The target is an ATPase from Acidovorax sp. Root217.

Target sequence: MSQSPFTAAAALGSVHSSHTIRIAAPADSALMFFTPEGESHWVPGWAPRYLNSLDGHTREGLVFTTGEADEFTIWLVSRFDTAERRAQYVRTTPALRTGTVEIACTPVGDSACDVTVGYALTALTPAGLESLGTYRGTAFVDMIEGWATLIHQRLPGLLLAGIGE

Starting binder sequence: MSRSERDIRLARELIRVLEKEKPDSPQYRFFKERWEGADPADLARAARIVLGAAMAVFDHQGFEAFESPEARRLYEELRRR

Co-folded model of the target and the binder:
Amino acid sequence: MSQSPFTAAAALGSVHSSHTIRIAAPADSALMFFTPEGESHWVPGWAPRYLNSLDGHTREGLVFTTGEADEFTIWLVSRFDTAERRAQYVRTTPALRTGTVEIACTPVGDSACDVTVGYALTALTPAGLESLGTYRGTAFVDMIEGWATLIHQRLPGLLLAGIGE
Amino acid sequence: MSRSERDIRLARELIRVLEKEKPDSPQYRFFKERWEGADPADLARAARIVLGAAMAVFDHQGFEAFESPEARRLYEELRRR
């Protein structure tokens, strides 16, 4: 299968990008870092507003919002598969863009894993089309490497908190 | 201006804006500590790390950290890196 969807996506105002980072935690633990509950421990200022949950624990079908104004974003946990160590989020920023974020954790021994983060986004507005550059090339790679940096700075706290118990 | 020089400038500006607007924020504290701990011979790498982490935070929570024209202009520049 060719990569023709990427070329067509650029013509349609879309981006599809993927990058793999190494996380110094077992794959089952690491999956839990990439949930709205888990991200509160490593994303400074992360404060999701839950629309269909009182406890904020991650499950398929969970809906939450983040951000304000043009960056207001509606999130749906569309897949949360602990057996396959995969998660998928639909994210829609009505003023700008919509699409998915996909997480896949692959064990590397007993204490580390490779985490592949994939974004597939389509612009909804001219401003959104302009914003897609953030999710391409070196900018995207640097951003996902930034996830690893933030996680590792907070790793003891994440493990002590027992995220996703 | 080289890519490294631009990254170093942007990292310094990010820290200065956060010091001015959000001096008690976890974002400012994290980026300041990382930047001040950098080896002066390796500022380009330190800048890329700080900017990457900043973009990760902004992609997660939006732009609430930037409430002024100066901060908005910086964000737009970061978005186009």
């Amino acid at each position: 299968m060719s990569q023709s969807p990427f070329t067509a996506a650029a013509a349609l105002g879309s981006v599809h990008s993927s990058h793999t980072i190494r996380i110094a935690a077992p794959a089952d633990s690491a999956l839990m870092f990439f949930t709205p509950e888990g991200e509160s421990h490593w994303v400074p200022g992360w404060a999701p507003r839950y629309l269909n949950s009182l406890d904020g624990h991650t499950r398929e079908g969970l809906v939450f919002t983040t951000g304000e104004a043009d960056e207001f974003t509606i999130w749906l946990v569309s897949r949360f598969d602990t057996a396959e160590r995969r998660a998928q989020y639909v994210r829609t920023t009505p003023a700008l863009r919509t699409g998915t974020v996909e997480i896949a954790c692959t064990p590397v021994g007993d204490s580390a894993c490779d985490v592949t983060v994939g974004y597939a986004l389509t612009a909804l507005t001219p401003a959104g089309l302009e914003s897609l550059g953030t999710y391409r090339g070196t900018a995207f790679v640097d951003m996902i490497e930034g996830w690893a940096t933030l996680i590792h700075q907070r790793l003891p706290g994440l493990l002590l908190a027992g995220i996703g118990e | 201006m080289s890519r490294s020089e631009r990254d170093i400038r942007l990292a310094r500006e990010l820290i200065r804006v956060l010091e001015k607007e959000k001096p008690d924020s976890p974002q400012y504290r994290f980026f300041k500590e990382r930047w001040e701990g950098a080896d002066p011979a390796d500022l380009a790498r330190a800048a890329r790390i700080v900017l990457g982490a900043a973009m990760a935070v902004f992609d997660h929570q939006g732009f609430e950290a930037f409430e002024s024209p100066e901060a908005r202009r910086l964000y737009e520049e970061l978005r186009r890196r």

All structures and binding effects described here are computed predictions, and none has been measured in an experiment.

## Trial 1: H60E

What happens when H60E puts an acid in the binder's third helix?

Prediction: The mutation is tolerated, and the starting design stays in place. Binder His60 hydrogen-bonds to target Glu39 and nestles against Trp42, Val43, Trp46 and Trp147. Glutamate keeps only the Trp46 packing and brings a like charge near Glu39. Binder Gln61 gains hydrogen bonds to the target backbone at Pro44 and Trp46, which may compensate.

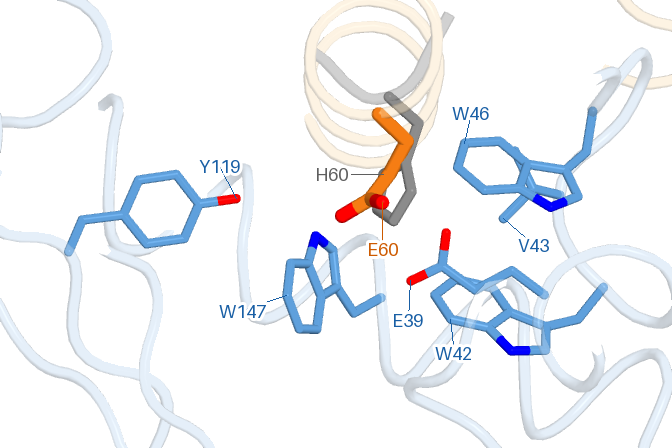
H60E near target Glu39, Trp46 and Trp147, with the old side chain gray, the new one orange and target residues blue. The close-ups each come from a single predicted structure, whose polar contacts are dashed; a bond that most other predictions lack is treated as absent in the text.

## Trial 2: R48A

How does the binder fare when R48A shortens an arginine in the same helix?

Prediction: This is severely damaging and is discarded. Binder Arg48 forms a salt bridge with target Asp142, which alanine cannot do. The variant has no reliable bound position, suggesting that this charge pair helps anchor the binder.

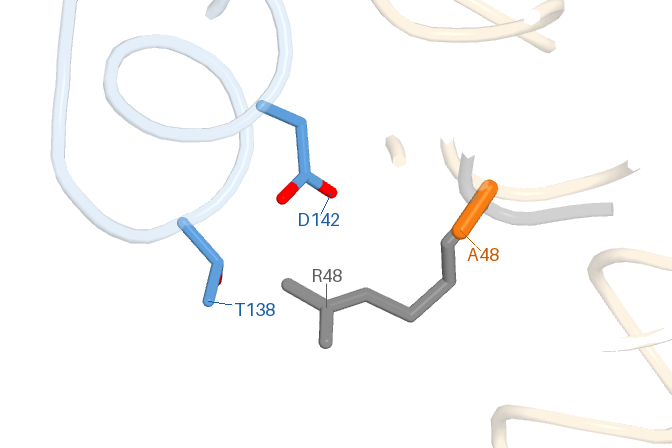
R48A laid onto the earlier design's pose, beside target Thr138 and Asp142.

## Trial 3: A56G

What follows when A56G removes a methyl group from the third helix?

Prediction: The change is damaging, so alanine stays. Binder Ala56 grazes target Met143, Gly146, Trp147 and Leu150, while glycine reaches only Met143 and Trp147. Binder His60 also loses contact with target Trp42. A looser fit and glycine's poor helix-forming tendency may both contribute.

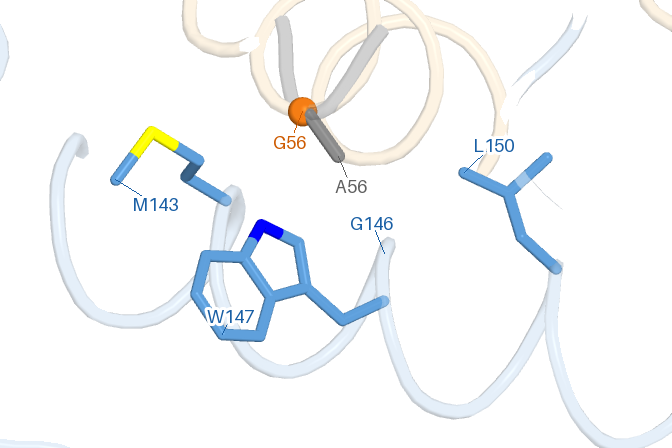
A56G among target Met143, Gly146, Trp147 and Leu150.

## Trial 4: E64S

What does E64S do in the loop after the third helix?

Prediction: It is advantageous and gives the best design so far. Binder Glu64 lies against target Glu68, placing negative charges together. Serine keeps the contact without the charge, probably relieving repulsion. Binder Gln61 also gains a hydrogen bond to the backbone of target Pro44.

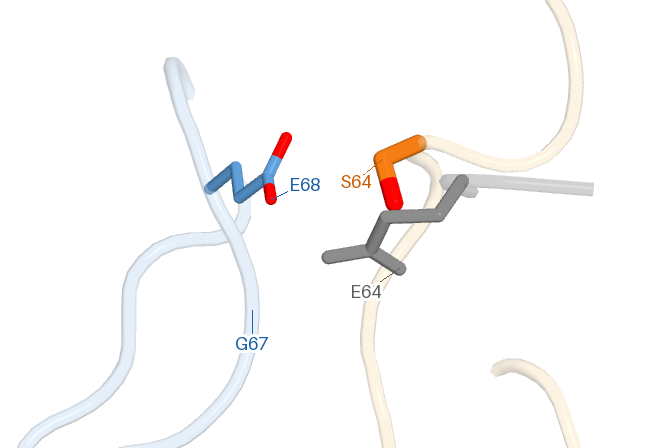
E64S beside target Gly67 and Glu68.

## Trial 5: F30T

How does the design respond when F30T replaces an aromatic ring in the second helix?

Prediction: Threonine is advantageous and is carried forward with E64S. Binder Phe30 rests against target Pro44, Leu150 and Gln153, whereas threonine keeps only Pro44. Elsewhere, binder Arg80 gains a salt bridge with target Glu130. The ring may be too bulky here, though the contacts alone do not establish why.

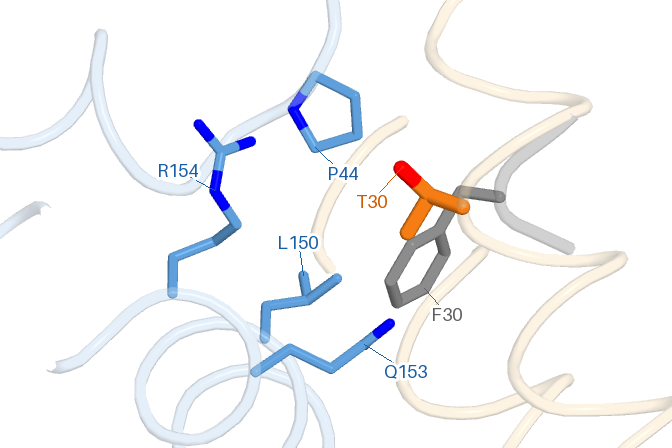
F30T with target Pro44, Leu150, Gln153 and Arg154.

## Trial 6: F63P

What if F63P places proline in the loop after the third helix?

Prediction: The effect is severely damaging, and phenylalanine is retained. Binder Phe63 only brushes target Glu71, and proline makes fuller contact, so lost packing does not explain the result. Proline restricts the backbone and lacks an amide hydrogen, either of which might disturb this loop.

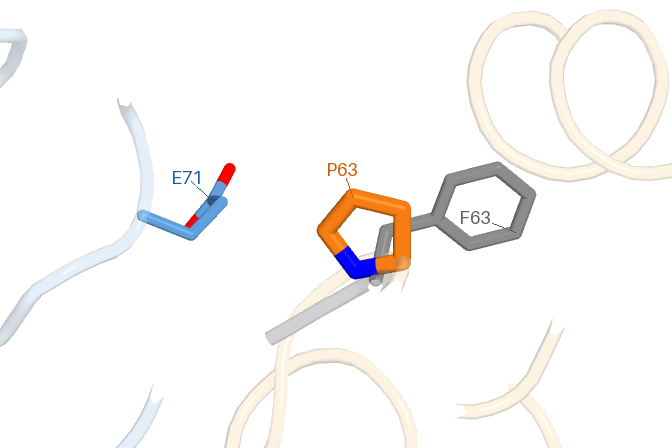
F63P next to target Glu71.

## Trial 7: T30S and R81K

What comes of pairing T30S in the second helix with R81K at the binder's C-terminus?

Prediction: Together they are severely damaging, and neither is kept. Binder residue 30 trades packing against target Pro44 for a hydrogen bond to Gln153, while binder Lys81 preserves the salt bridge to target Asp142. Binder His60 and Ser64 lose packing against target Glu39 and Glu68, respectively, and binder Tyr75 loses its hydrogen bond to target Glu71. These scattered losses suggest a shifted fit that cannot be assigned to either mutation alone.

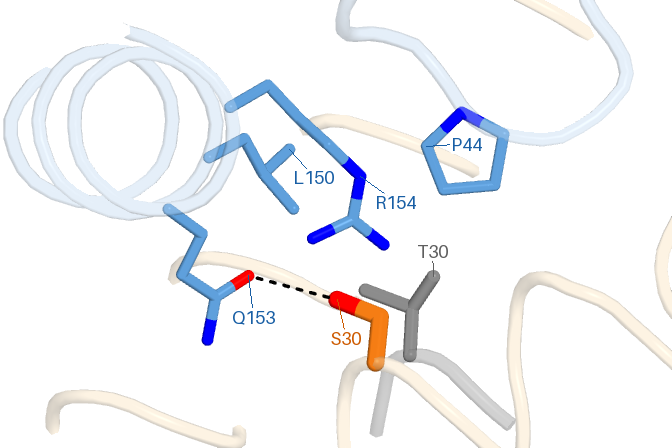
T30S with target Pro44, Leu150, Gln153 and Arg154.

## Trial 8: H60R

What does a positive charge, introduced by H60R, do in the third helix?

Prediction: Arginine is tolerated but is not carried forward. It keeps histidine's packing partners, turns the hydrogen bond with target Glu39 into a salt bridge, and adds a backbone hydrogen bond with target Thr66. Meanwhile, binder Arg79 loses a salt bridge to target Glu71. Since glutamate is also tolerated, charge at position 60 seems not to be decisive.

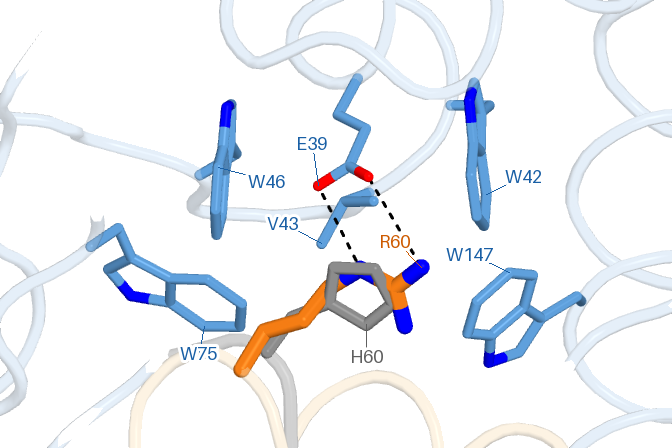
H60R among target Glu39, Trp42, Trp46 and Trp147.

## Trial 9: S64P

How does the loop after the third helix respond to S64P?

Prediction: Proline is tolerated, leaving the best design so far unchanged. Binder Ser64 touches target Glu68, while proline has no lasting target contact. Binder Gln61 gains packing and a backbone hydrogen bond with target Ala47. The result fits the idea that shedding the negative charge matters more than having serine itself.

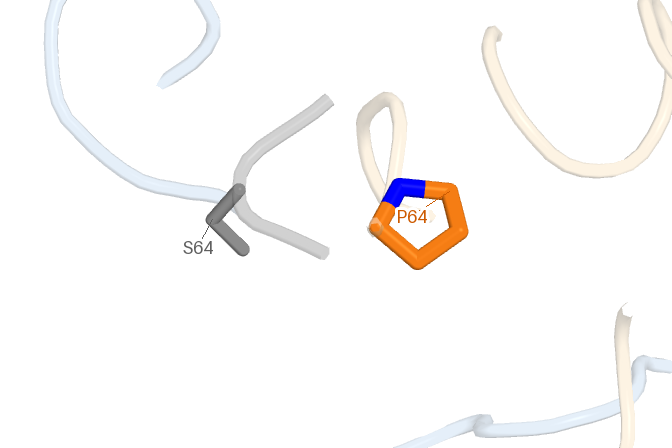
S64P, with the old binder laid onto the new pose and no target residue near enough to draw.

## Trial 10: R48K and G52A

What happens when R48K and G52A alter the third helix together?

Prediction: The pair is severely damaging and is dropped. Beforehand, binder Arg48 pairs with target Asp142, and binder Gly52 skims target Asp142, Met143 and Gly146. The variant cannot be placed with confidence. Lysine's shorter reach or crowding by the new methyl group could be responsible, but this trial does not separate them.

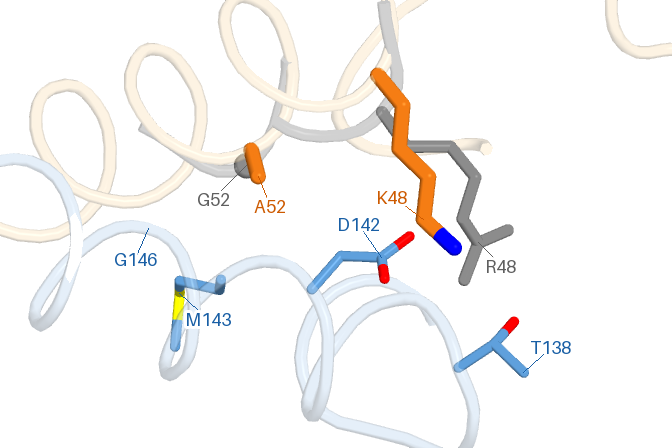
G52A and R48K near target Thr138, Asp142, Met143 and Gly146.

## Trial 11: R3E

What is the effect of reversing a charge in the first helix with R3E?

Prediction: The reversal is tolerated, though not adopted. Binder Arg3 makes only glancing contact with target Thr138, and glutamate has no steady partner. Some contacts shift elsewhere, but this peripheral position appears to contribute little.

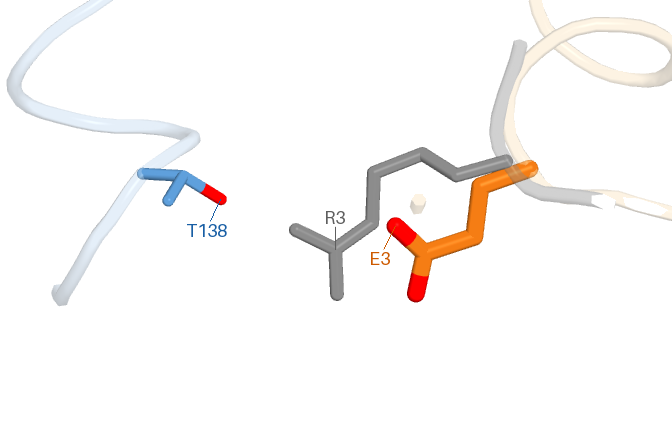
R3E near target Thr138.

## Trial 12: R34M and V50I

How do R34M in the second helix and V50I in the third fare together?

Prediction: The combination is advantageous, and both join the best design so far. Binder Arg34 scarcely reaches target Thr149 and Gln153, whereas methionine settles against Gln153. Binder residue 50 has no steady target contact before or after, so isoleucine may act within the binder. Binder Arg79 gains a hydrogen bond to the backbone of target Glu130 and loses both a like-charge approach to target Arg97 and a salt bridge to target Glu71. Neither mutation can be credited alone.

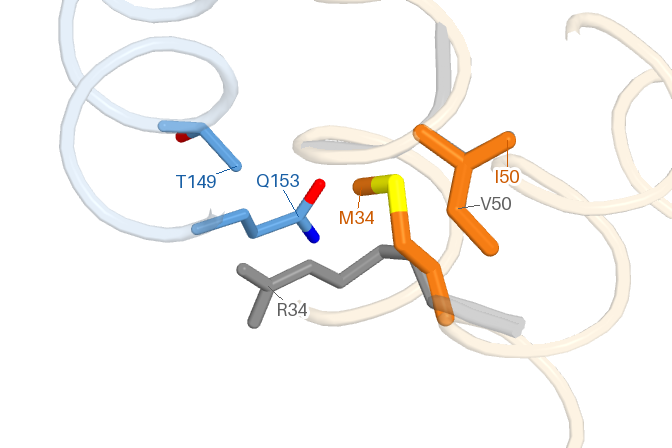
R34M and V50I with target Thr149 and Gln153.

## Trial 13: Q27M

What if Q27M makes a second-helix side chain nonpolar?

Prediction: This is damaging, so glutamine remains. Binder Gln27 sits against target Pro44, which methionine only grazes. Binder Thr30 also loses its contact with that proline, and binder Arg79 loses its hydrogen bond to target Glu130. A poorer fit around Pro44 is a plausible cause.

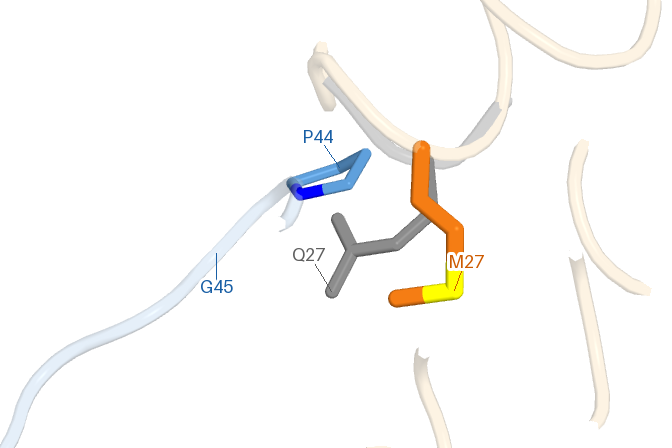
Q27M beside target Pro44 and Gly45.

## Trial 14: G52F and D59V

What results when G52F and D59V add hydrophobic side chains to the third helix?

Prediction: They are severely damaging as a pair and are set aside. No dependable bound arrangement emerges. Valine cannot reproduce binder Asp59's salt bridge to target Arg91 or its hydrogen bonds to target Tyr119 and Tyr135. Phenylalanine may also lack room where binder Gly52 approaches target Met143 and Gly146. Either or both could explain the loss.

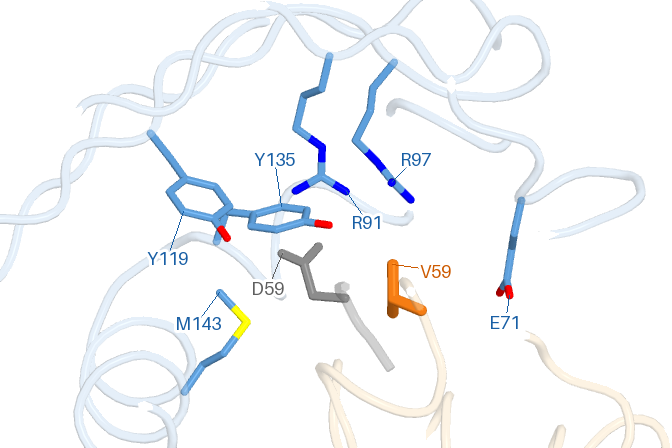
D59V laid onto the earlier design's pose, near target Arg91, Tyr119, Tyr135 and Met143.

## Trial 15: D59N

What does D59N, exchanging an acid for an amide, do on its own?

Prediction: Asparagine is damaging, and aspartate stays. Binder Asn59 still hydrogen-bonds to target Arg91, Tyr119 and Tyr135, but the salt bridge and the packing against Tyr119 disappear. Binder Arg48 also loses packing against target Asp142, and binder His60 its backbone hydrogen bond with target Thr66. Because the side chains are so similar in shape, the charge probably matters.

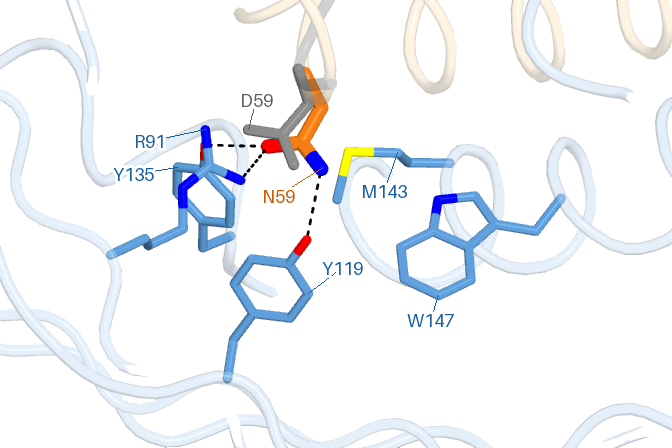
D59N among target Arg91, Tyr119, Tyr135 and Met143.

## Trial 16: Q27L and G62N

What happens when Q27L in the second helix accompanies G62N just after the third?

Prediction: The outcome is severely damaging, so neither is retained. Binder Leu27, like methionine, makes only faint contact with target Pro44. Binder Gly62 hardly touches target Glu71, while asparagine presses against Gly67 and Glu71. Binder His60 loses its backbone hydrogen bond with target Thr66. The loop may need glycine's flexibility, but the two effects are not isolated.

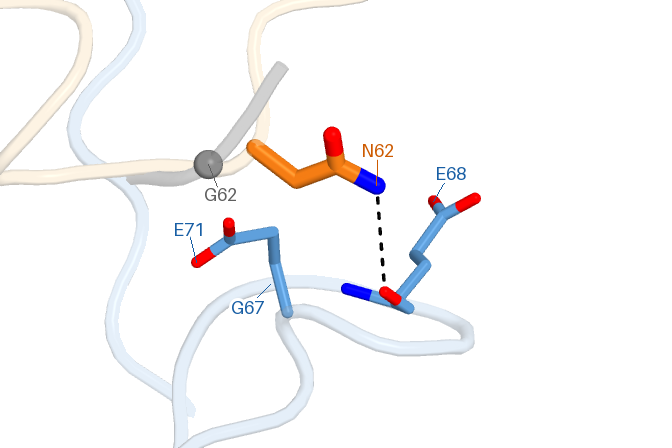
G62N beside target Gly67, Glu68 and Glu71.

## Trial 17: M55S

How does the third helix take a smaller, polar side chain with M55S?

Prediction: Serine is tolerated without displacing the best design so far. Both side chains contact target Met143, suggesting that methionine's length is dispensable. Binder Arg79 loses its hydrogen bond to target Glu130 at no evident cost.

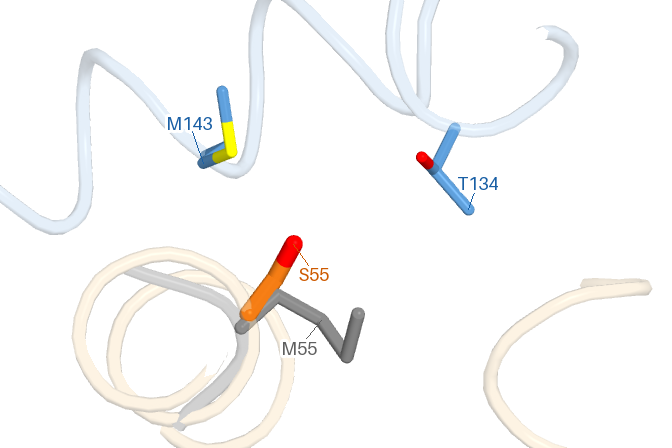
M55S with target Thr134 and Met143.

## What the predictions favor

The overall best design carries F30T, R34M, V50I and E64S. It is predicted to be far better than the start, with a confidently modelled interface.

Final binder sequence: MSRSERDIRLARELIRVLEKEKPDSPQYRTFKEMWEGADPADLARAARIILGAAMAVFDHQGFSAFESPEARRLYEELRRR

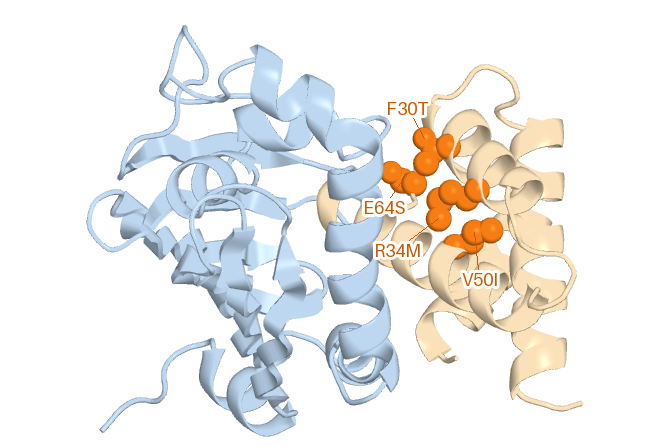
The final complex, with the target pale blue, the binder pale orange and side chains that differ from the start as orange spheres.

The predictions favor a third helix with complementary charges: binder Arg48 facing target Asp142, and binder Asp59 meeting target Arg91, Tyr119 and Tyr135. Between them, they favor alanine over glycine at 56 and possibly glycine at 52, which is changed only in pairs. Binder His60 makes broad contact yet can give way to either charge, and positions 3 and 55 also allow change.

In the second helix, the predictions favor binder Gln27 and Thr30 against target Pro44, and Met34 against target Gln153 when accompanied by binder Ile50. In the loop, they favor an uncharged residue 64 near target Glu68. They argue against methionine at 27, proline at 63, removing the charge at 48 or 59 and, less certainly, replacing binder Gly62.